# A nanobody against a subtilisin inhibitor domain

This site on a subtilisin inhibitor domain-containing protein from Amycolatopsis acidiphila posed a mixed chemical problem: a nanobody had to accommodate strands and loops in which nonpolar side chains lay among polar and charged ones. All structures and binding effects here are predictions, not experimental findings.

Target: MVVLPHAASAAEPEQALVHASPQNDCKLNVRAGADVGSTLLATLSCTNYTTCVSATDVPCGPYATGGVYTCVGSDGKQLTDNRWAEVAWRAPQKSYVAVGCAVFRA

Starting nanobody: QVQLVESGGGLVQAGGSLRLSCAASGSISSDDIMGWYRQAPGKERELVAAIMFSGITDYADSVKGRFTISRDNAKNTVYLQMNSLKPEDTAVYYCNFLKIIYRGGYVTADDYWGKGTPVTVSS

Modelled complex:
Amino acid sequence: MVVLPHAASAAEPEQALVHASPQNDCKLNVRAGADVGSTLLATLSCTNYTTCVSATDVPCGPYATGGVYTCVGSDGKQLTDNRWAEVAWRAPQKSYVAVGCAVFRA
Amino acid sequence: QVQLVESGGGLVQAGGSLRLSCAASGSISSDDIMGWYRQAPGKERELVAAIMFSGITDYADSVKGRFTISRDNAKNTVYLQMNSLKPEDTAVYYCNFLKIIYRGGYVTADDYWGKGTPVTVSS
């Protein structure tokens, strides 16, 4: 991560950072596939992070549809979702986090 | 909006100690995260330590056992106690506030930064 005051610019797409959410006990699993049954590679905290592989009009997009998971969502209630985001944890090999359970930081 | 006021930097000899302070004001919630980053000349800004309202902490490997982050929730102030300082700790130290933003379909965090406080550790 290189730039830490964010300059306002419409022309500079930056790879987002990914870390755990406080509402999910500050734990976010990084997995080898887009499925809760796939190999667990690491568990991120609220303070450490990895990077998104890409970004679109949504952070860390485009999202892949994968296995169903549950966690505490943005409204503080249980979320059931199937959106996964590719992260650069072990690039160039693929790795994924559950979108609905993550915090994306520019 | 969040405003950050840092203090406590300076010049110290190797093996010495310093304590940094950062007071936050503005729109603050118990989900928000505070911490310290540092940037040495010619290097990337790196996380030093972070702390949540709950008191959960995290540290860079290079400072574990030497630095302690703490916070006073009533004052919205975080402290970094830096002991056993080494010349490689020389950097500008930046207070960081991560504002957690719930967006309906995903959660983001916005960074707020202090102006930075220089720390020089002489050999």
């Amino acid at each position: 991560m290189v730039v830490l005051p964010h300059a306002a610019s419409a022309a500079e797409p930056e790879q987002a950072l990914v870390h755990a959410s406080p509402q999910n006990d500050c734990k976010l699993n990084v997995r080898a596939g887009a499925d809760v049954g796939s190999t667990l590679l690491a568990t991120l905290s609220c303070t450490n992070y990895t990077t998104c592989v890409s970004a679109t009009d949504v952070p860390c997009g485009p999202y892949a549809t994968g296995g169903v998971y549950t966690c505490v969502g943005s409204d503080g209630k249980q979320l059931t979702d199937n959106r996964w985001a590719e992260v650069a944890w072990r690039a160039p090999q693929k790795s994924y986090v559950a979108v609905g359970c993550a915090v994306f930081r520019a | 909006q969040v405003q950050l006021v840092e203090s406590g930097g300076g010049l110290v000899q190797a093996g010495g100690s310093l304590r940094l302070s950062c007071a936050a004001s503005g729109s603050i919630s118990s989900d928000d995260i505070m911490g310290w980053y540092r940037q040495a000349p010619g290097k990337e800004r790196e996380l030093v330590a972070a702390i949540m309202f709950s008191g959960i902490t995290d540290y860079a490997d290079s400072v574990k056992g030497r630095f302690t982050i703490s916070r006073d929730n009533a004052k919205n102030t975080v402290y970094l106690q830096m002991n056993s300082l080494k010349p490689e700790d020389t950097a500008v130290y930046y207070c960081n506030f991560l504002k957690i933003i719930y967006r309906g379909g995903y959660v983001t965090a916005d960074d707020y930064w202090g102006k930075g406080t220089p720390v020089t550790v002489s050999s």

Numbering is sequential along each chain. Mutations always refer to the binder, and the baseline is the best design so far.

## 1. Positions 31, 50, 98 and 107

With aspartate 31 to glutamate, alanine 50 to asparagine, leucine 98 to arginine and valine 107 to proline, predicted affinity fell sharply. No reliable complex emerged. Val107 in CDR3 had paired its backbone with target Phe104; proline lacks an amide hydrogen and may have disrupted that pairing.

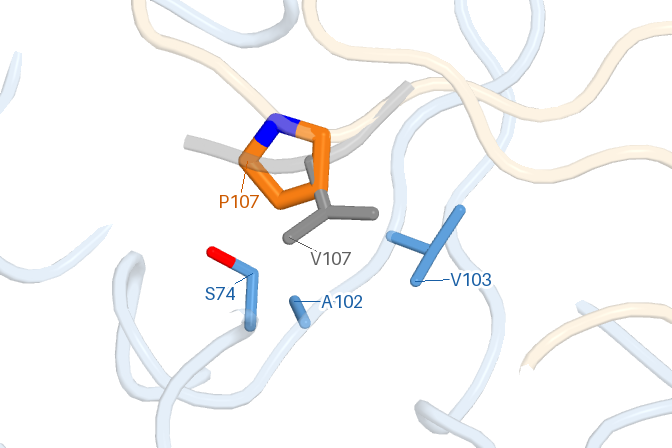
Valine 107 to proline near target Ser74, Ala102 and Val103, with the old side chain gray, the new orange and target residues blue. Each close-up shows one of several predicted models, with close polar atoms joined by dashes; the text counts only contacts that most of the models share.

## 2. Positions 102, 105, 106 and 107

Against tyrosine 102 to phenylalanine, glycine 105 to serine, tyrosine 106 to tryptophan and valine 107 to leucine, the baseline remained by far the better predicted binder. The mutant's placement was uncertain. Larger side chains may have crowded CDR3, where Tyr106 had rested on target Pro59 and Phe104.

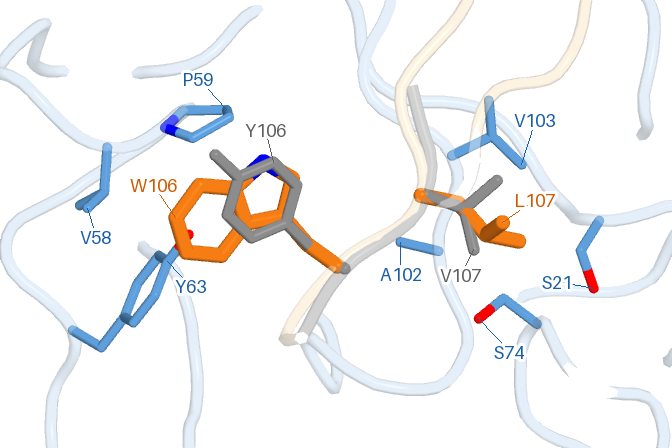
Tyrosine 106 to tryptophan and valine 107 to leucine near target Pro59 and Val103.

## 3. Position 109

Bearing alanine 109 to serine, the binder was predicted to bind more strongly and became the baseline. This CDR3 residue gave up packing on target Arg105 but kept its backbone bond to Phe104 and gained a hydrogen bond to His19, plausibly the hydroxyl's contribution. In CDR1, Asp31 and Ile33 newly engaged target Gln23 and Pro22, respectively.

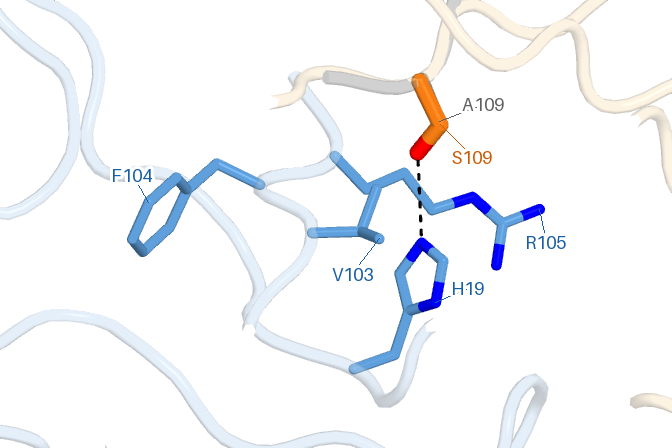
Alanine 109 to serine beside target His19 and Phe104.

## 4. Positions 96, 107, 109 and 111

The computed effect of asparagine 96 to glutamate, with valine 107, serine 109 and aspartate 111 each to tyrosine, was strongly detrimental. The binder shifted. Its new rings made contacts, but apparently too little to offset losing the hydrogen bond to target His19 and Asp111's salt bridge with target Arg105.

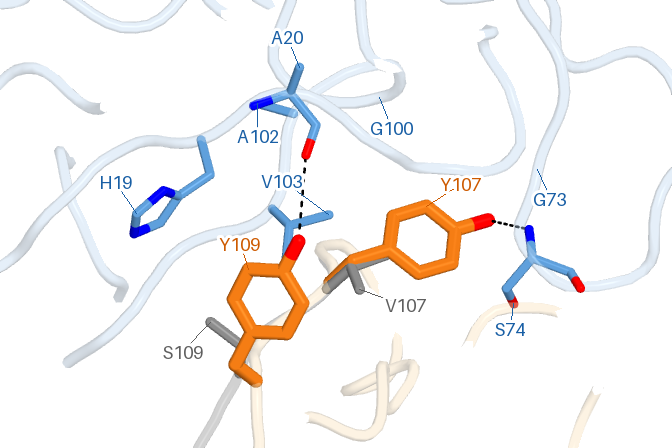
Serine 109 and valine 107 to tyrosine near target His19, Ser74 and Val103.

## 5. Position 105

Glycine 105 to alanine was predicted to be roughly neutral and was not adopted. The bond to target Arg83 came from the binder's backbone and survived the added methyl.

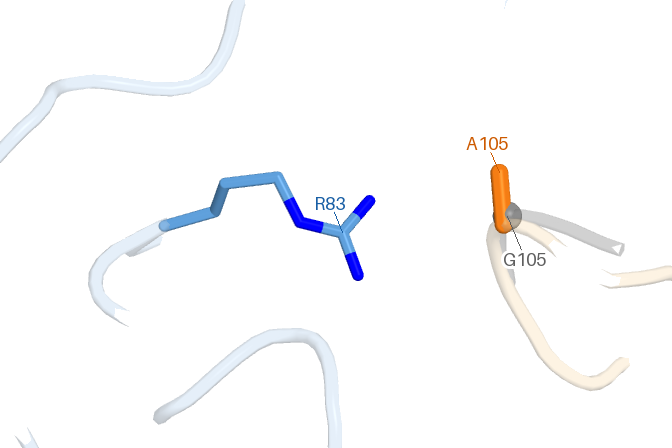
Glycine 105 to alanine beside target Arg83.

## 6. Positions 98, 102, 109 and 111

With tyrosine 102 to asparagine, and leucine 98, serine 109 and aspartate 111 each to tryptophan, modelled affinity dropped steeply. Trp109 spread across target His19, Pro22, Val103 and Arg105, but the His19 hydrogen bond and Arg105 salt bridge disappeared. Aromatic packing again seemed a poor substitute for polar pairing.

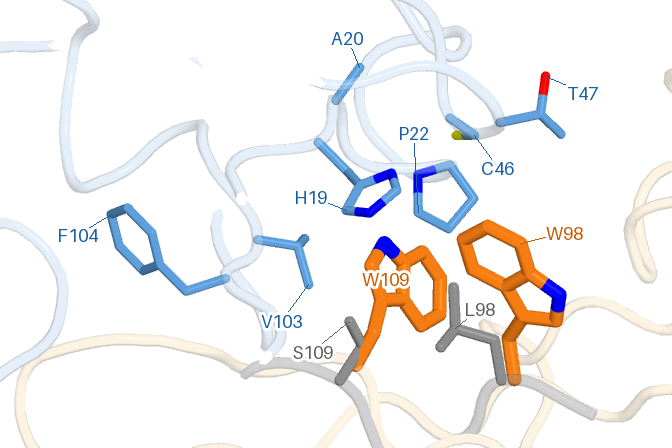
Serine 109 and leucine 98 to tryptophan near target His19, Pro22 and Cys46.

## 7. Positions 52, 53, 57 and 107

Methionine 52 to alanine, phenylalanine 53 to serine, threonine 57 to alanine and valine 107 to alanine together outperformed the baseline in predicted binding and replaced it. In CDR2, residue 52 moved from target Cys26 and Cys46 to Pro22, while binder Ile56 reached Cys26. Ser53 grazed the target, Ala57 made no lasting contact, and Ala107 preserved valine's contacts. Smaller side chains may have allowed closer seating, though no mutation was isolated.

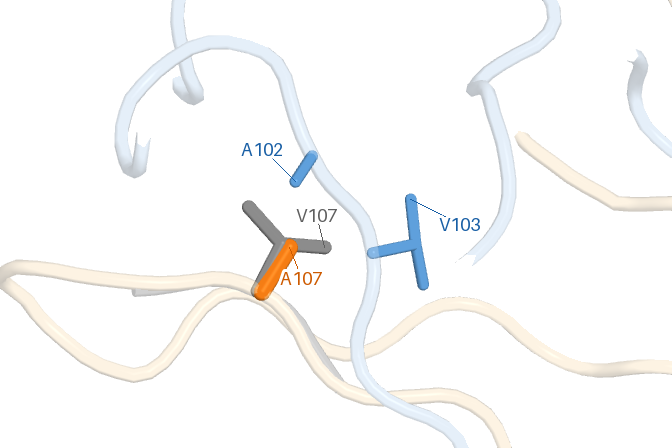
Valine 107 to alanine beside target Ala102 and Val103.

## 8. Positions 54, 100, 102 and 109

Bearing serine 54 to valine, isoleucine 100 to methionine, tyrosine 102 to glutamine and serine 109 to histidine, the binder was expected to bind far less strongly. Residues 100 and 31 both left target Pro22. Yet His109 still bonded to target His19 and other contacts formed, leaving the size of the decline unexplained.

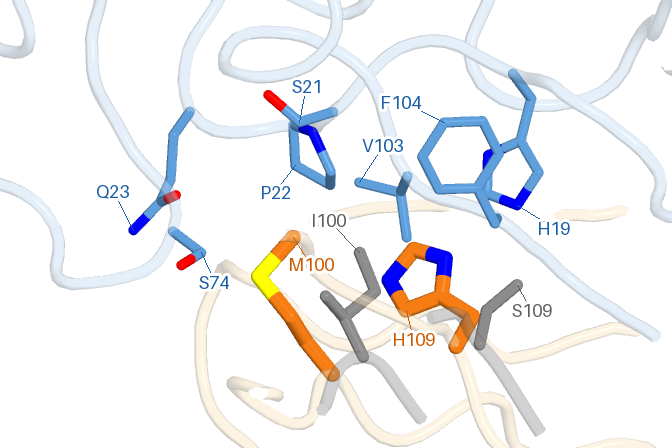
Serine 109 to histidine and isoleucine 100 to methionine near target His19, Pro22 and Val103.

## 9. Positions 32, 100, 102 and 111

The predicted effect of aspartate 32 to phenylalanine, isoleucine 100 to tryptophan, tyrosine 102 to aspartate and aspartate 111 to tyrosine was severely unfavorable. The binder docked differently, with residue 100 leaving target Pro22 and Val103 for Asn24, Asp25 and Lys27. Uncharged Tyr111 could not retain the salt bridge to target Arg105.

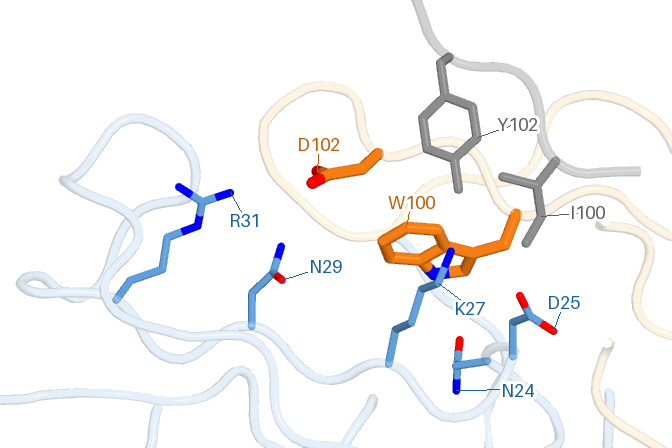
Isoleucine 100 to tryptophan and tyrosine 102 to aspartate near target Asn24, Lys27 and Arg31, with the old binder overlaid on the new pose.

## 10. Positions 50, 52, 98 and 102

Alanine 50 to valine, alanine 52 to tyrosine, leucine 98 to serine and tyrosine 102 to serine were together predicted to be very harmful. No dependable pose was found. Ala52 had sat against target Pro22, where a tyrosine ring perhaps lacked room.

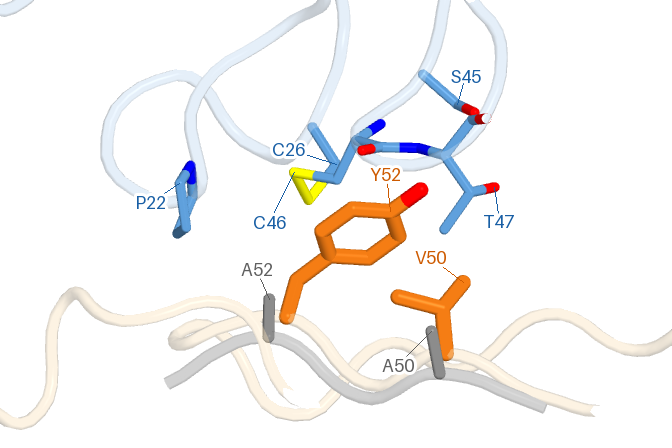
Alanine 52 to tyrosine and alanine 50 to valine, overlaid on the earlier pose near target Pro22, Cys46 and Thr47.

## 11. Position 33

With isoleucine 33 to leucine, computed affinity held about steady, and isoleucine stayed. Leucine kept target Cys46 but lost Pro22, suggesting some latitude in hydrophobic shape at this CDR1 position.

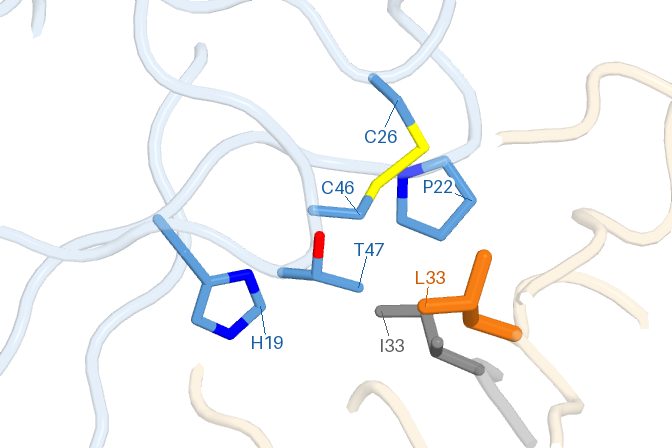
Isoleucine 33 to leucine near target Pro22 and Cys46.

## 12. Positions 33, 102, 105 and 106

Against isoleucine 33 to proline, tyrosine 102 to alanine, glycine 105 to aspartate and tyrosine 106 to histidine, the baseline was predicted to bind far better. The mutant could not be placed confidently. Replacing Tyr106 may have weakened packing on target Val58, Pro59 and Phe104, although all four original residues had made contacts.

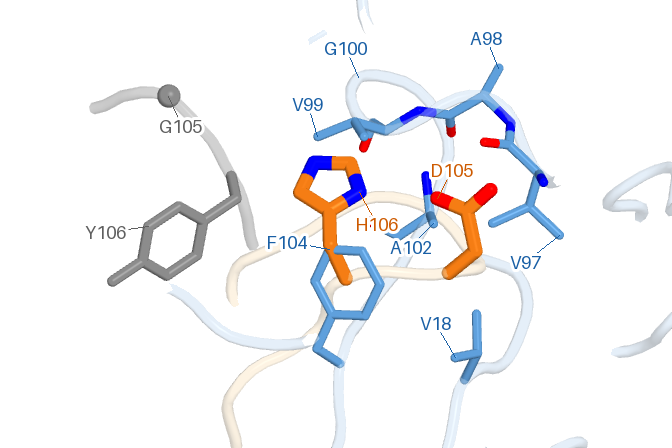
Glycine 105 to aspartate and tyrosine 106 to histidine, overlaid on the earlier pose near target Val99, Ala102 and Phe104.

## 13. Position 109

Bearing serine 109 to glutamate, the binder had essentially unchanged predicted strength, so serine stayed. Glutamate retained the bond to target His19, adding one to Tyr49 and a salt bridge to Arg105. The cost of desolvating its charge may have cancelled those gains.

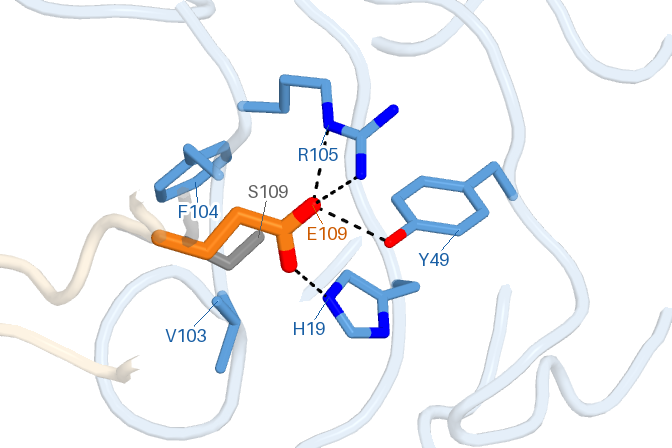
Serine 109 to glutamate among target His19, Tyr49 and Arg105.

## 14. Position 109

The modelled effect of serine 109 to glycine was detrimental. Backbone pairing with target Phe104 persisted, but the His19 bond vanished. As with alanine, the missing polar side chain probably mattered; glycine may also have loosened the loop.

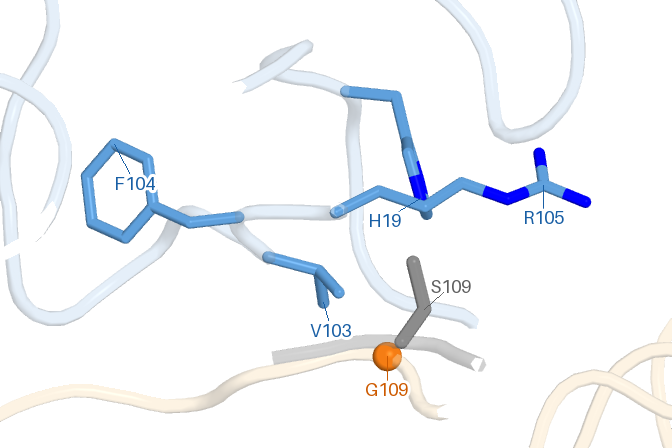
Serine 109 to glycine beside target His19 and Phe104.

## 15. Positions 31, 102, 105 and 108

Aspartate 31 to valine, tyrosine 102 to isoleucine, glycine 105 to leucine and threonine 108 to proline were predicted to impair binding greatly. No credible pose resulted. Leucine and proline might have distorted the CDR3 stretch that paired with target Phe104, but the cause remained unresolved.

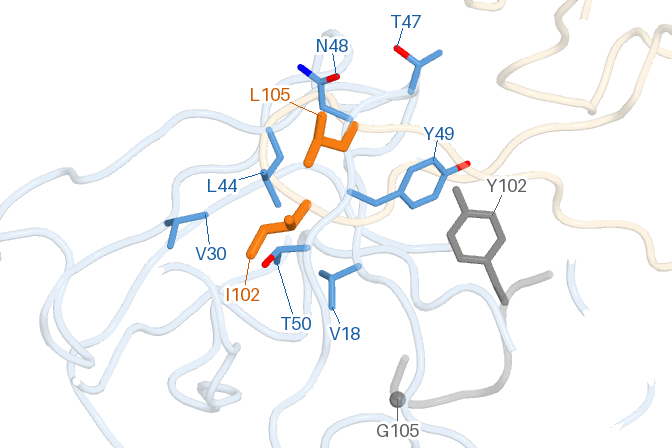
Glycine 105 to leucine and tyrosine 102 to isoleucine, overlaid on the earlier pose near target Val18, Leu44 and Tyr49.

## 16. Position 100

With isoleucine 100 to proline, predicted affinity fell drastically. Isoleucine had spanned target Pro22 and Val103; proline only brushed Pro22. The binder shifted and CDR1 lost contacts, suggesting that both isoleucine's reach and the loop's shape mattered.

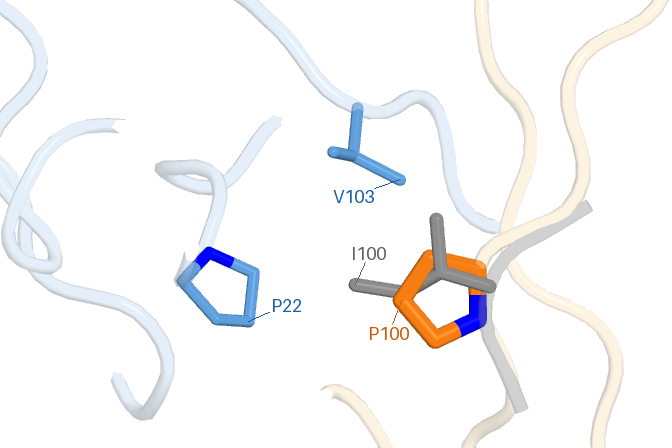
Isoleucine 100 to proline near target Pro22 and Val103.

## What the predictions favored

The best design was mutant 7, carrying Ala52, Ser53, Ala57, Ala107 and Ser109. It had a confidently modelled interface and was predicted to bind far better than the start.

Final nanobody: QVQLVESGGGLVQAGGSLRLSCAASGSISSDDIMGWYRQAPGKERELVAAIASSGIADYADSVKGRFTISRDNAKNTVYLQMNSLKPEDTAVYYCNFLKIIYRGGYATSDDYWGKGTPVTVSS

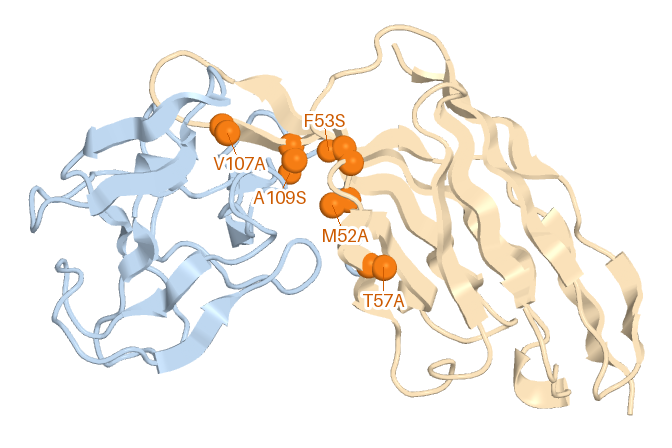
The final complex, with the target pale blue, the binder pale orange and changed side chains as orange spheres.

The predictions favored a CDR3 whose residues 107 and 109 paired through their backbones with target Phe104. Position 109 needed a polar partner for target His19, with serine sufficient and glutamate no better. Binder Asp111 supplied the countercharge to target Arg105, while glycine or alanine at 105 preserved the backbone bond to target Arg83.

The favored packing placed Ile100 across target Pro22 and Val103, Tyr106 on target Pro59 and Phe104, isoleucine or leucine at 33 on target Cys46, and alanines at 52 and 107. Proline at 100 and glycine at 109 were disfavored individually. Aromatics at 109 or 111 and proline at 107 or 108 also looked worth avoiding, though they appeared only alongside other mutations.